Client: The target is a MarR family winged helix-turn-helix transcriptional regulator from Actinomycetes.

Target sequence: MTCVNGFPESSLQSLIAEAFDRQTSDLLKYWHDRGHEKLTISHFLNVLRFVSQEGIRPARISELSGISQQGTSLLITELVSLGYVDRTPDPADKRAQVVRWSEKGLAVAWVTETWFRECEKNWRNHLGDQAVEGAFLTLQHVISEGREK

Starting minibinder: SNDSIALSAILQMLINLQRHPKAFEKEIRKAFKENGMSTDDLEEFLKYLKEIVDDPDMPGKELVAKIKRMRELVVPIAKPLMKMVEEFQAAH

Predicted starting complex, target first:
Amino acid sequence: MTCVNGFPESSLQSLIAEAFDRQTSDLLKYWHDRGHEKLTISHFLNVLRFVSQEGIRPARISELSGISQQGTSLLITELVSLGYVDRTPDPADKRAQVVRWSEKGLAVAWVTETWFRECEKNWRNHLGDQAVEGAFLTLQHVISEGREK
Amino acid sequence: SNDSIALSAILQMLINLQRHPKAFEKEIRKAFKENGMSTDDLEEFLKYLKEIVDDPDMPGKELVAKIKRMRELVVPIAKPLMKMVEEFQAAH
């Protein structure tokens, strides 16, 4: 068992970090190859993964991402300028604004969903369903840990 | 708005067509017919929907143009179309 940078190389925490880094790098390349050269991992992690066509308030995006409301607003403004999202009135309260996909944003959402599904399909083909389900169970448990214990 | 609803329906329709191609195409055809859409509009919409699903390497500008056209076609029936999508997803 070898240790690198204070973590055992085979620890689950190290594997999560490595897998995240590789997956996000691959997703970025997938986007750039399809004409989305100015999208960044920060755009995805802090805004785009929370956007739905039903709309989401910027304050809620800030809560989910954990970055400041000012930082969230800057990223949303960049994505509006690039044409990926729009600010529109909230149907439930027309005085408030929500962030929604534009057509260009929907195109990115579609290719991202396709890439996620193809990745999972390939993992199941190589590793078997039980192995992939085990990873889901472990990660879901880690995410839920500390709630209502 | 009907434009927002149409875009939401289109994303879900792409996903449902990819997952359940024969069953969902049948529901699309039924929904368009029941809501008075012309055969020409139906076939144009289905053509683009299938092209997007069948070509994961579609150039980004082409994909955006097809999504814009699909939205324009279905705005008049956005609400009943979204209802059909929601019912299909609940059953599957």

Consultant: The structures and binding effects here are all computed, and only experiments could confirm them.

Client: What does L11→A/Q18→R do in the binder's first helix?

Consultant: It ranks better than the start and becomes the incumbent. L11 lay against target L106 and W110; the smaller alanine keeps L106 and trades W110 for Q53. Q18 met target W110 and hydrogen-bonded to R117. Arginine stays against both, adding a salt bridge to target E113 and a hydrogen bond to T114. Its reach may outweigh having a like charge near R117, though either swap could supply the gain. Binder I15 loses its contacts, and binder R19 gives up its own bridge to E113.

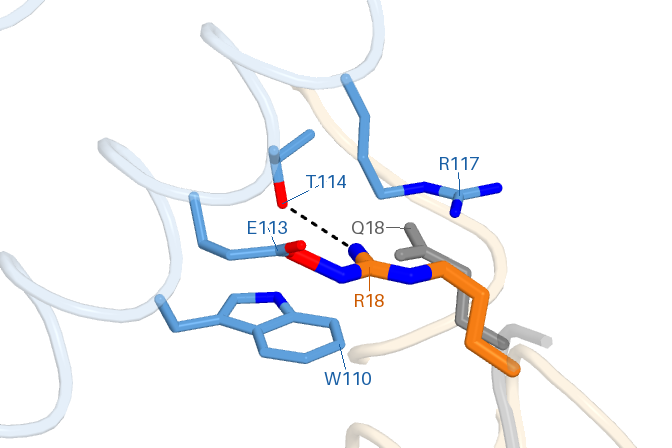
Q18→R beside target W110, E113, T114 and R117, with the old side chain gray, the new one orange and target residues blue. In every panel, a dashed line is a polar contact in that particular model; the text goes by what most predictions agree on, which may be fewer bonds.

Client: And L7→N/S8→Y on that background?

Consultant: It ranks far worse. Binder L7 rested against target S102, E103 and L106, and binder S8 against Q53. The variant cannot be placed reliably, so its contacts are unknown. Losing leucine's nonpolar surface or crowding Q53 with a ring could each be responsible.

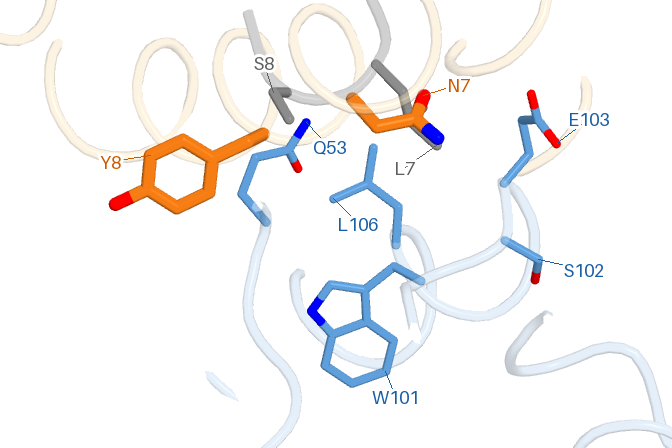
L7→N/S8→Y with target Q53, S102, E103 and L106.

Client: How does S8→T/L63→F fare?

Consultant: Predicted binding is greatly reduced. Threonine meets target Q53 as serine did. In the fourth helix, L63 touched target A107, and phenylalanine reaches L106 and W110 as well. However, binder R18 loses its salt bridge, L7 leaves target E103, and binder I67 leaves A107. The ring may gain its contacts by displacing its neighbors.

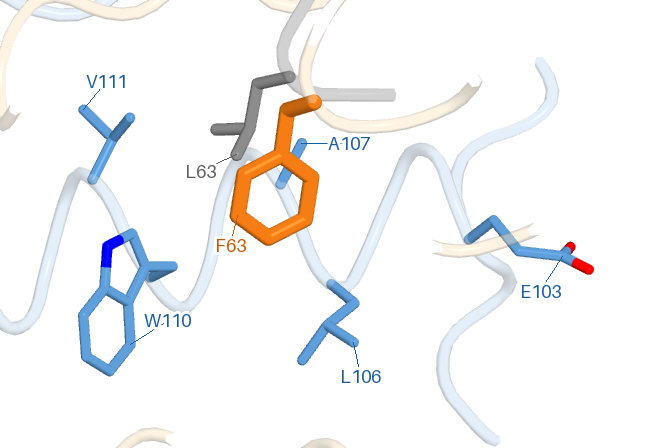
L63→F among target L106, A107 and W110.

Client: What about S8→A/A11→V?

Consultant: That design is predicted to bind more weakly. Alanine at 8 still meets target Q53, while valine at 11 keeps target L106 but drops Q53. Binder L63 gains target W110. A branched valine may suit this helix position less well, but the contacts change too little to settle it.

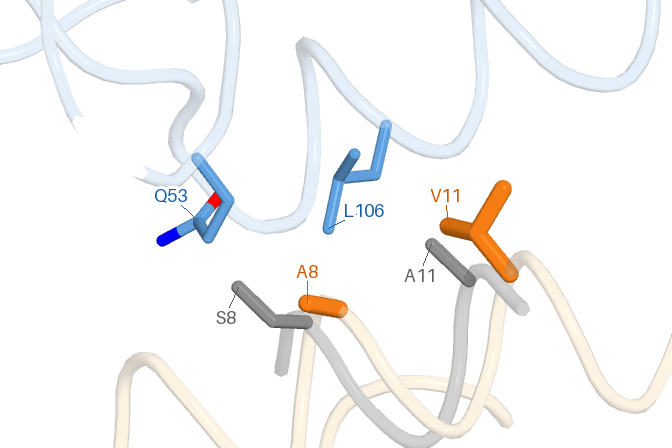
S8→A/A11→V next to target Q53 and L106.

Client: What happens with L7→K/I10→Y?

Consultant: It is computed to be strongly unfavorable, with no dependable binding arrangement. Lysine puts a charge where leucine covered target L106, and tyrosine enlarges a binder residue that only grazed it. Target E103 is nearby, but a possible charge partner does not appear to rescue the pair.

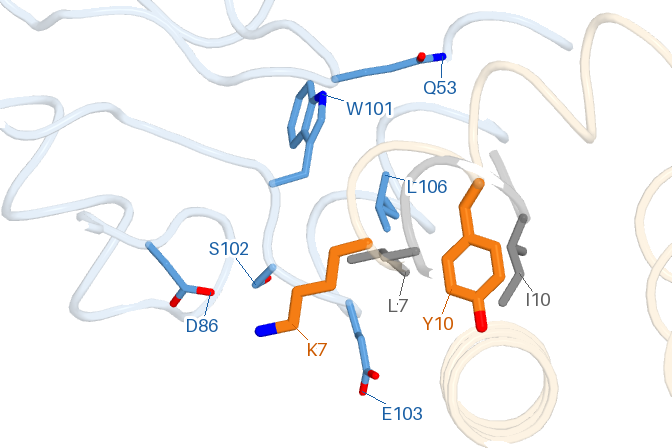
L7→K/I10→Y near target S102, E103 and L106.

Client: And L7→E/A11→L?

Consultant: This is expected to reduce affinity sharply, and again the binder's placement is uncertain. Glutamate would bring a negative charge to target L106 and the already acidic E103. Leucine at 11 was present in the starting design, which makes position 7 the likelier cause.

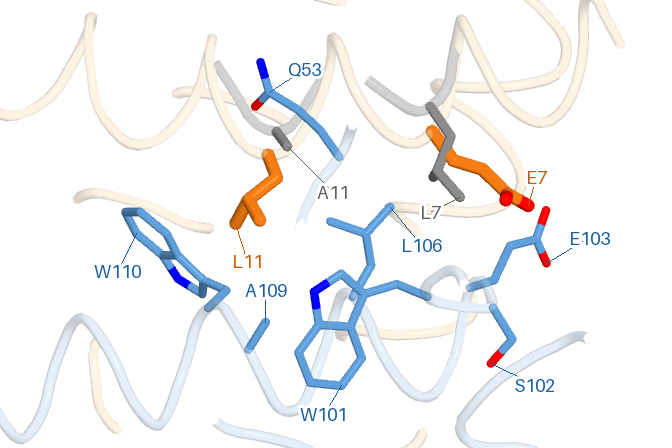
L7→E/A11→L with target Q53, E103, L106 and W110.

Client: What comes of S8→G/R71→K?

Consultant: Predicted binding is improved, and this becomes the incumbent. Glycine only brushes target Q53, and binder A11 loses that contact. Lysine keeps arginine's contact and salt bridge with target E103. Elsewhere, the backbones of binder P56 and G60 gain hydrogen bonds to target R34. Smaller side chains may let the binder settle differently, but neither swap can be credited alone.

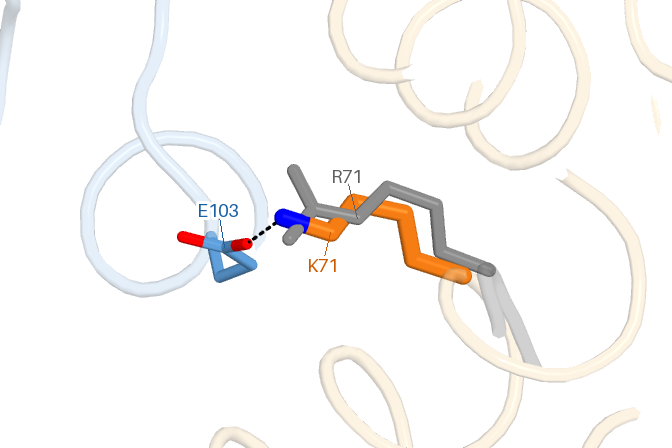
R71→K opposite target E103.

Client: From there, how does L7→Y/V64→T do?

Consultant: It ranks much worse. Tyrosine keeps target E103 and L106 and hydrogen-bonds to E103, but loses S102. Threonine retains valine's contact with target K104 and adds E103. Meanwhile binder K71 loses its salt bridge to E103, so the new groups around that glutamate may disturb a more useful pairing.

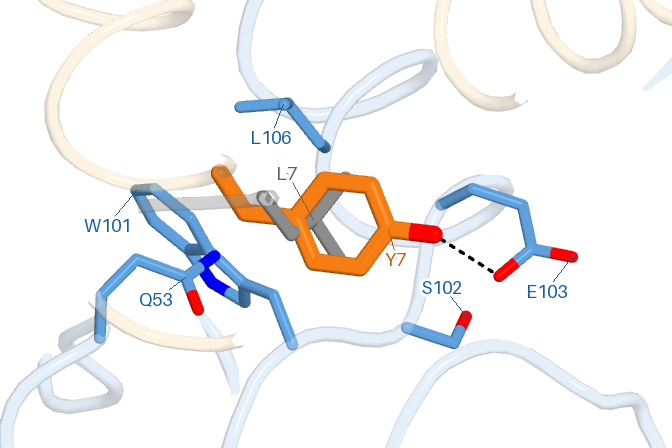
L7→Y against target S102, E103 and L106.

Client: What is the effect of G8→L/Q12→P?

Consultant: The pair is computed to be unfavorable. Leucine makes fuller contact with target Q53 than glycine did, but proline loses glutamine's light touch there, and binder A11 comes away from target L106. Proline cannot donate a backbone hydrogen bond and may distort the first helix.

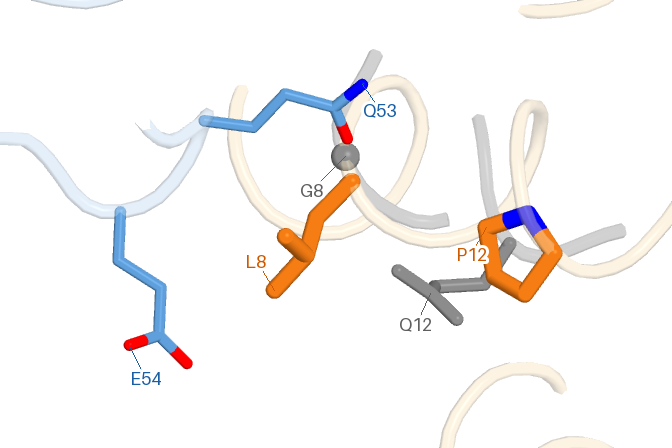
G8→L/Q12→P beside target Q53 and E54.

Client: And G60→D/K71→M in the fourth helix?

Consultant: The design is predicted to bind far more weakly, and in a different orientation. G60 made a backbone hydrogen bond with target R34, whereas aspartate finds no lasting partner. Methionine cannot form lysine's salt bridge to target E103 and lies against W101 instead. Losing these polar links together may explain the shift.

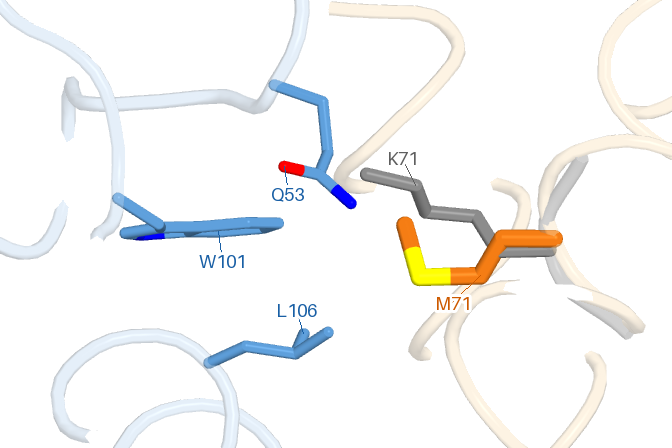
K71→M with target Q53, W101 and L106, the old binder laid onto the new pose.

Client: What does Q12→L/L63→I give?

Consultant: Predicted binding is essentially unchanged, so the incumbent stays. Leucine at 12 sits more fully against target Q53, isoleucine at 63 keeps target A107, and binder P56 loses its hydrogen bond to target R34. A similarly sized aliphatic residue seems tolerated at 63, though small gains and losses could be cancelling.

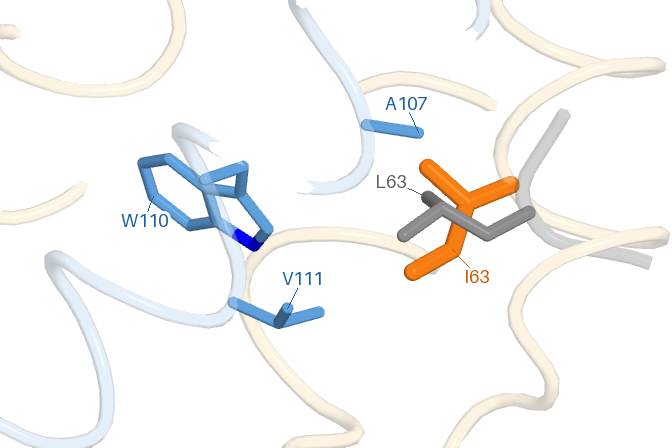
L63→I near target A107, W110 and V111.

Client: How about R18→S/I67→V?

Consultant: Predicted binding is sharply reduced. Serine only skims target W110 and is too short for arginine's links to E113, T114 and R117. Valine keeps target E103 and L106 but no longer reaches A107. Both swaps shorten a side chain at the interface, and both may contribute.

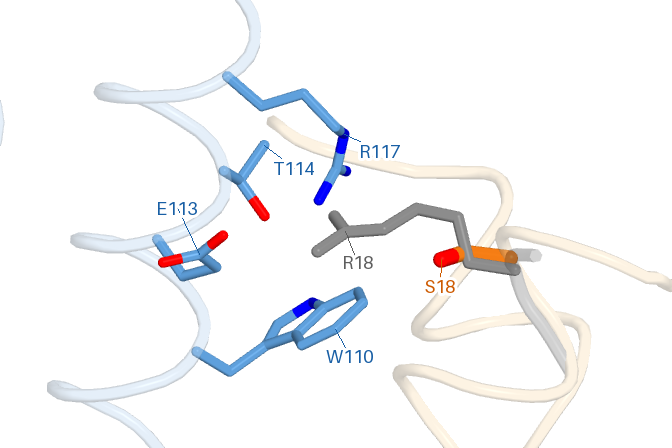
R18→S facing target W110, E113, T114 and R117.

Client: And I67→L/K68→E?

Consultant: It ranks far below the incumbent, and no trustworthy arrangement emerges. I67 fitted against target E103, L106 and A107, with binder K68 also against E103. Glutamate at 68 could repel that acid, while leucine branches differently from isoleucine and might fit less well.

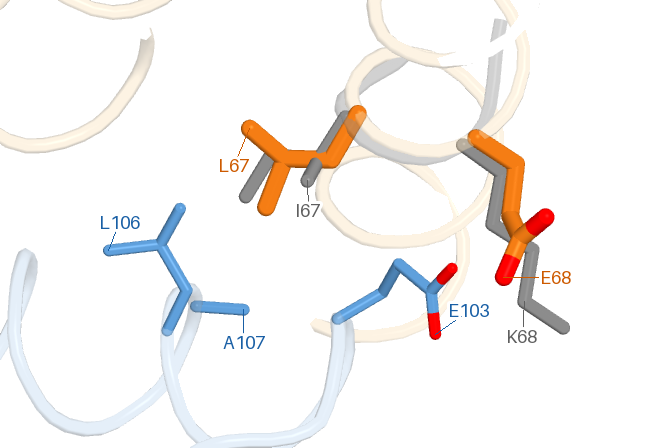
I67→L/K68→E with target E103, L106 and A107, the variant laid onto the earlier design's pose.

Client: What do the predictions say of I15→V/I67→M?

Consultant: The pair is expected to reduce affinity greatly. Position 15 only grazes target W110 with either residue. Methionine keeps target L106 and A107 but exchanges E103 for W110, and binder G60 loses its bond to target R34. With valine, leucine and methionine all in losing designs, isoleucine's shape may matter at 67, although each came with a second swap.

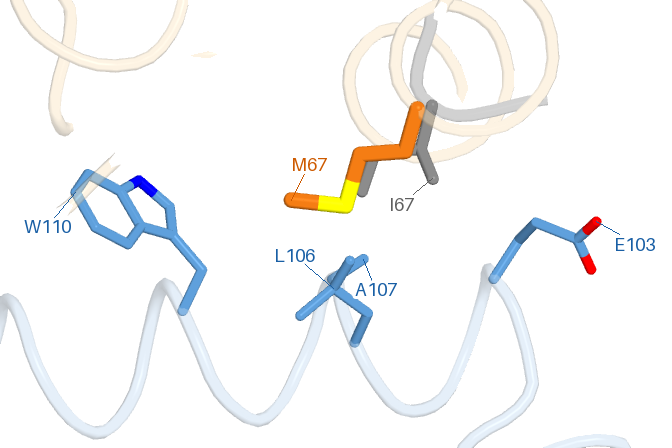
I67→M among target E103, L106, A107 and W110.

Client: What about I10→D/V64→D?

Consultant: That is computed to be very unfavorable, leaving the binder without a credible placement. Binder I10 lightly touched target L106, and V64 lay against K104. Aspartate might in principle pair with that lysine, but these swaps remove nonpolar surface and introduce charges that are costly to bury.

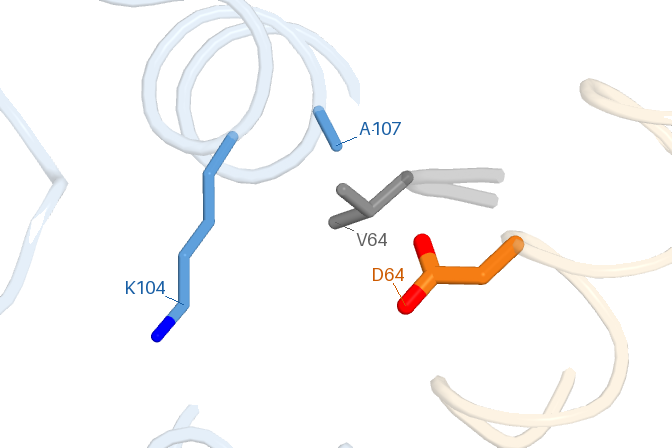
V64→D beside target K104 and A107.

Client: How does L7→I/R18→E compare?

Consultant: It ranks worse. Isoleucine preserves leucine's contacts with target S102, E103 and L106. Glutamate forms a salt bridge with target R117 but gives up W110, E113 and T114, and the binder's backbone bonds to target R34 disappear. Matching R117's charge apparently does not repay those losses, though isoleucine may share the blame.

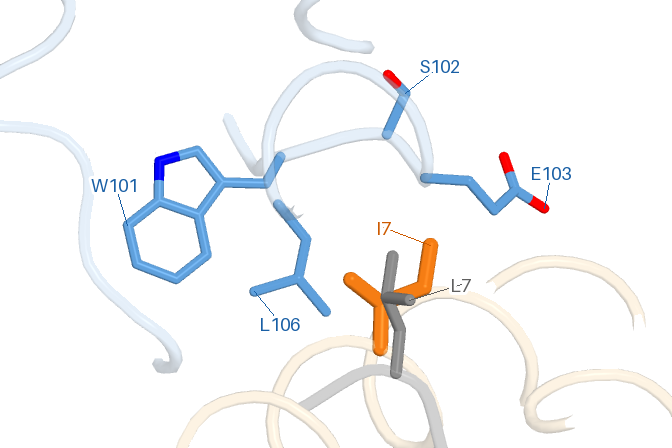
L7→I against target S102, E103 and L106.

Client: And L17→A/R19→H?

Consultant: The design is predicted to bind more tightly and takes over as the incumbent. Position 17 has no persistent target contact before or after. R19 had none either, but histidine hydrogen-bonds to target R117. A mostly neutral side chain plausibly suits that positive neighbor better, though an indirect effect of alanine remains possible. The gain comes despite binder R18 losing its bridge to target E113 and G60 its bond to target R34.

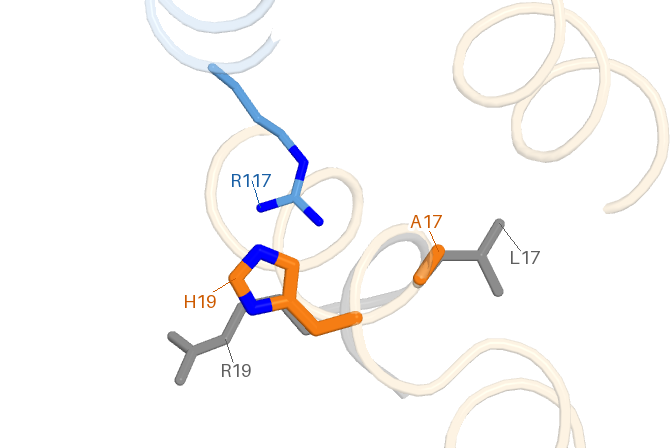
L17→A/R19→H near target R117.

Client: What does G8→S/K71→R do to that design?

Consultant: Predicted binding is reduced. Serine hydrogen-bonds to the backbone of target Q53, which glycine only brushed, and arginine keeps the salt bridge to target E103. Binder P56 gains a bond to target Y30, while L7 loses contact with Q53. The contacts do not readily explain the drop, but reversing the earlier swaps supports G8 and K71 as a pair.

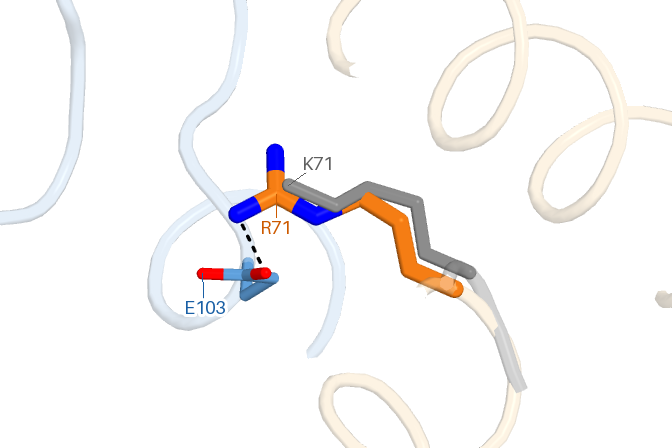
K71→R opposite target E103.

Client: Which design is best overall?

Consultant: The one carrying S8→G/L11→A/L17→A/Q18→R/R19→H/R71→K. It ranks far better than the start, and its interface is predicted with confidence.

Its sequence: SNDSIALGAIAQMLINARHHPKAFEKEIRKAFKENGMSTDDLEEFLKYLKEIVDDPDMPGKELVAKIKRMKELVVPIAKPLMKMVEEFQAAH

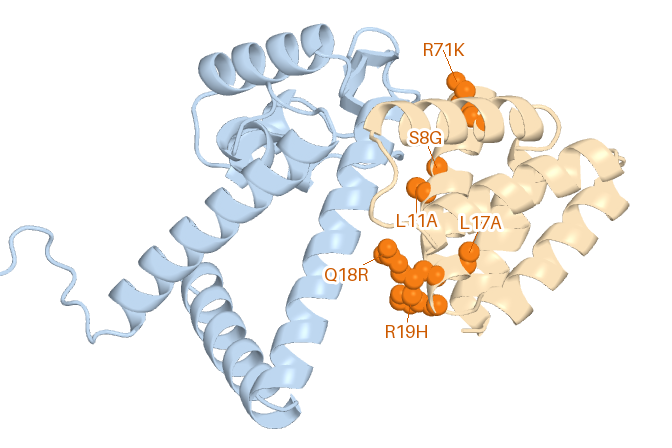
The whole final complex, with the target pale blue, the binder pale orange and side chains that differ from the start as orange spheres.

Client: What does this target want from a binder?

Consultant: The predictions favor nonpolar cover along the target helix bearing L106, A107 and W110. Binder L7 and A11 meet L106, I67 spans L106 and A107, and L14, I52, V53 and L63 surround W110. Binder V64 lies against target K104. Leucine is favored at 7, isoleucine at 67, and leucine or perhaps isoleucine at 63, with small residues at 8 and 11.

Around that patch, they favor polar partners: binder K71 for target E103, the long R18 reaching target W110 and T114, H19 for target R117, and D57 and the P56 backbone for target R34.

They disfavor charges at binder positions 7, 10 and 64, aromatic rings at 7 and 63, proline in the first helix, acid at 68, a short or acidic residue at 18, and loss of the positive charge at 71. Because the swaps came in pairs, each single-position preference is an inference.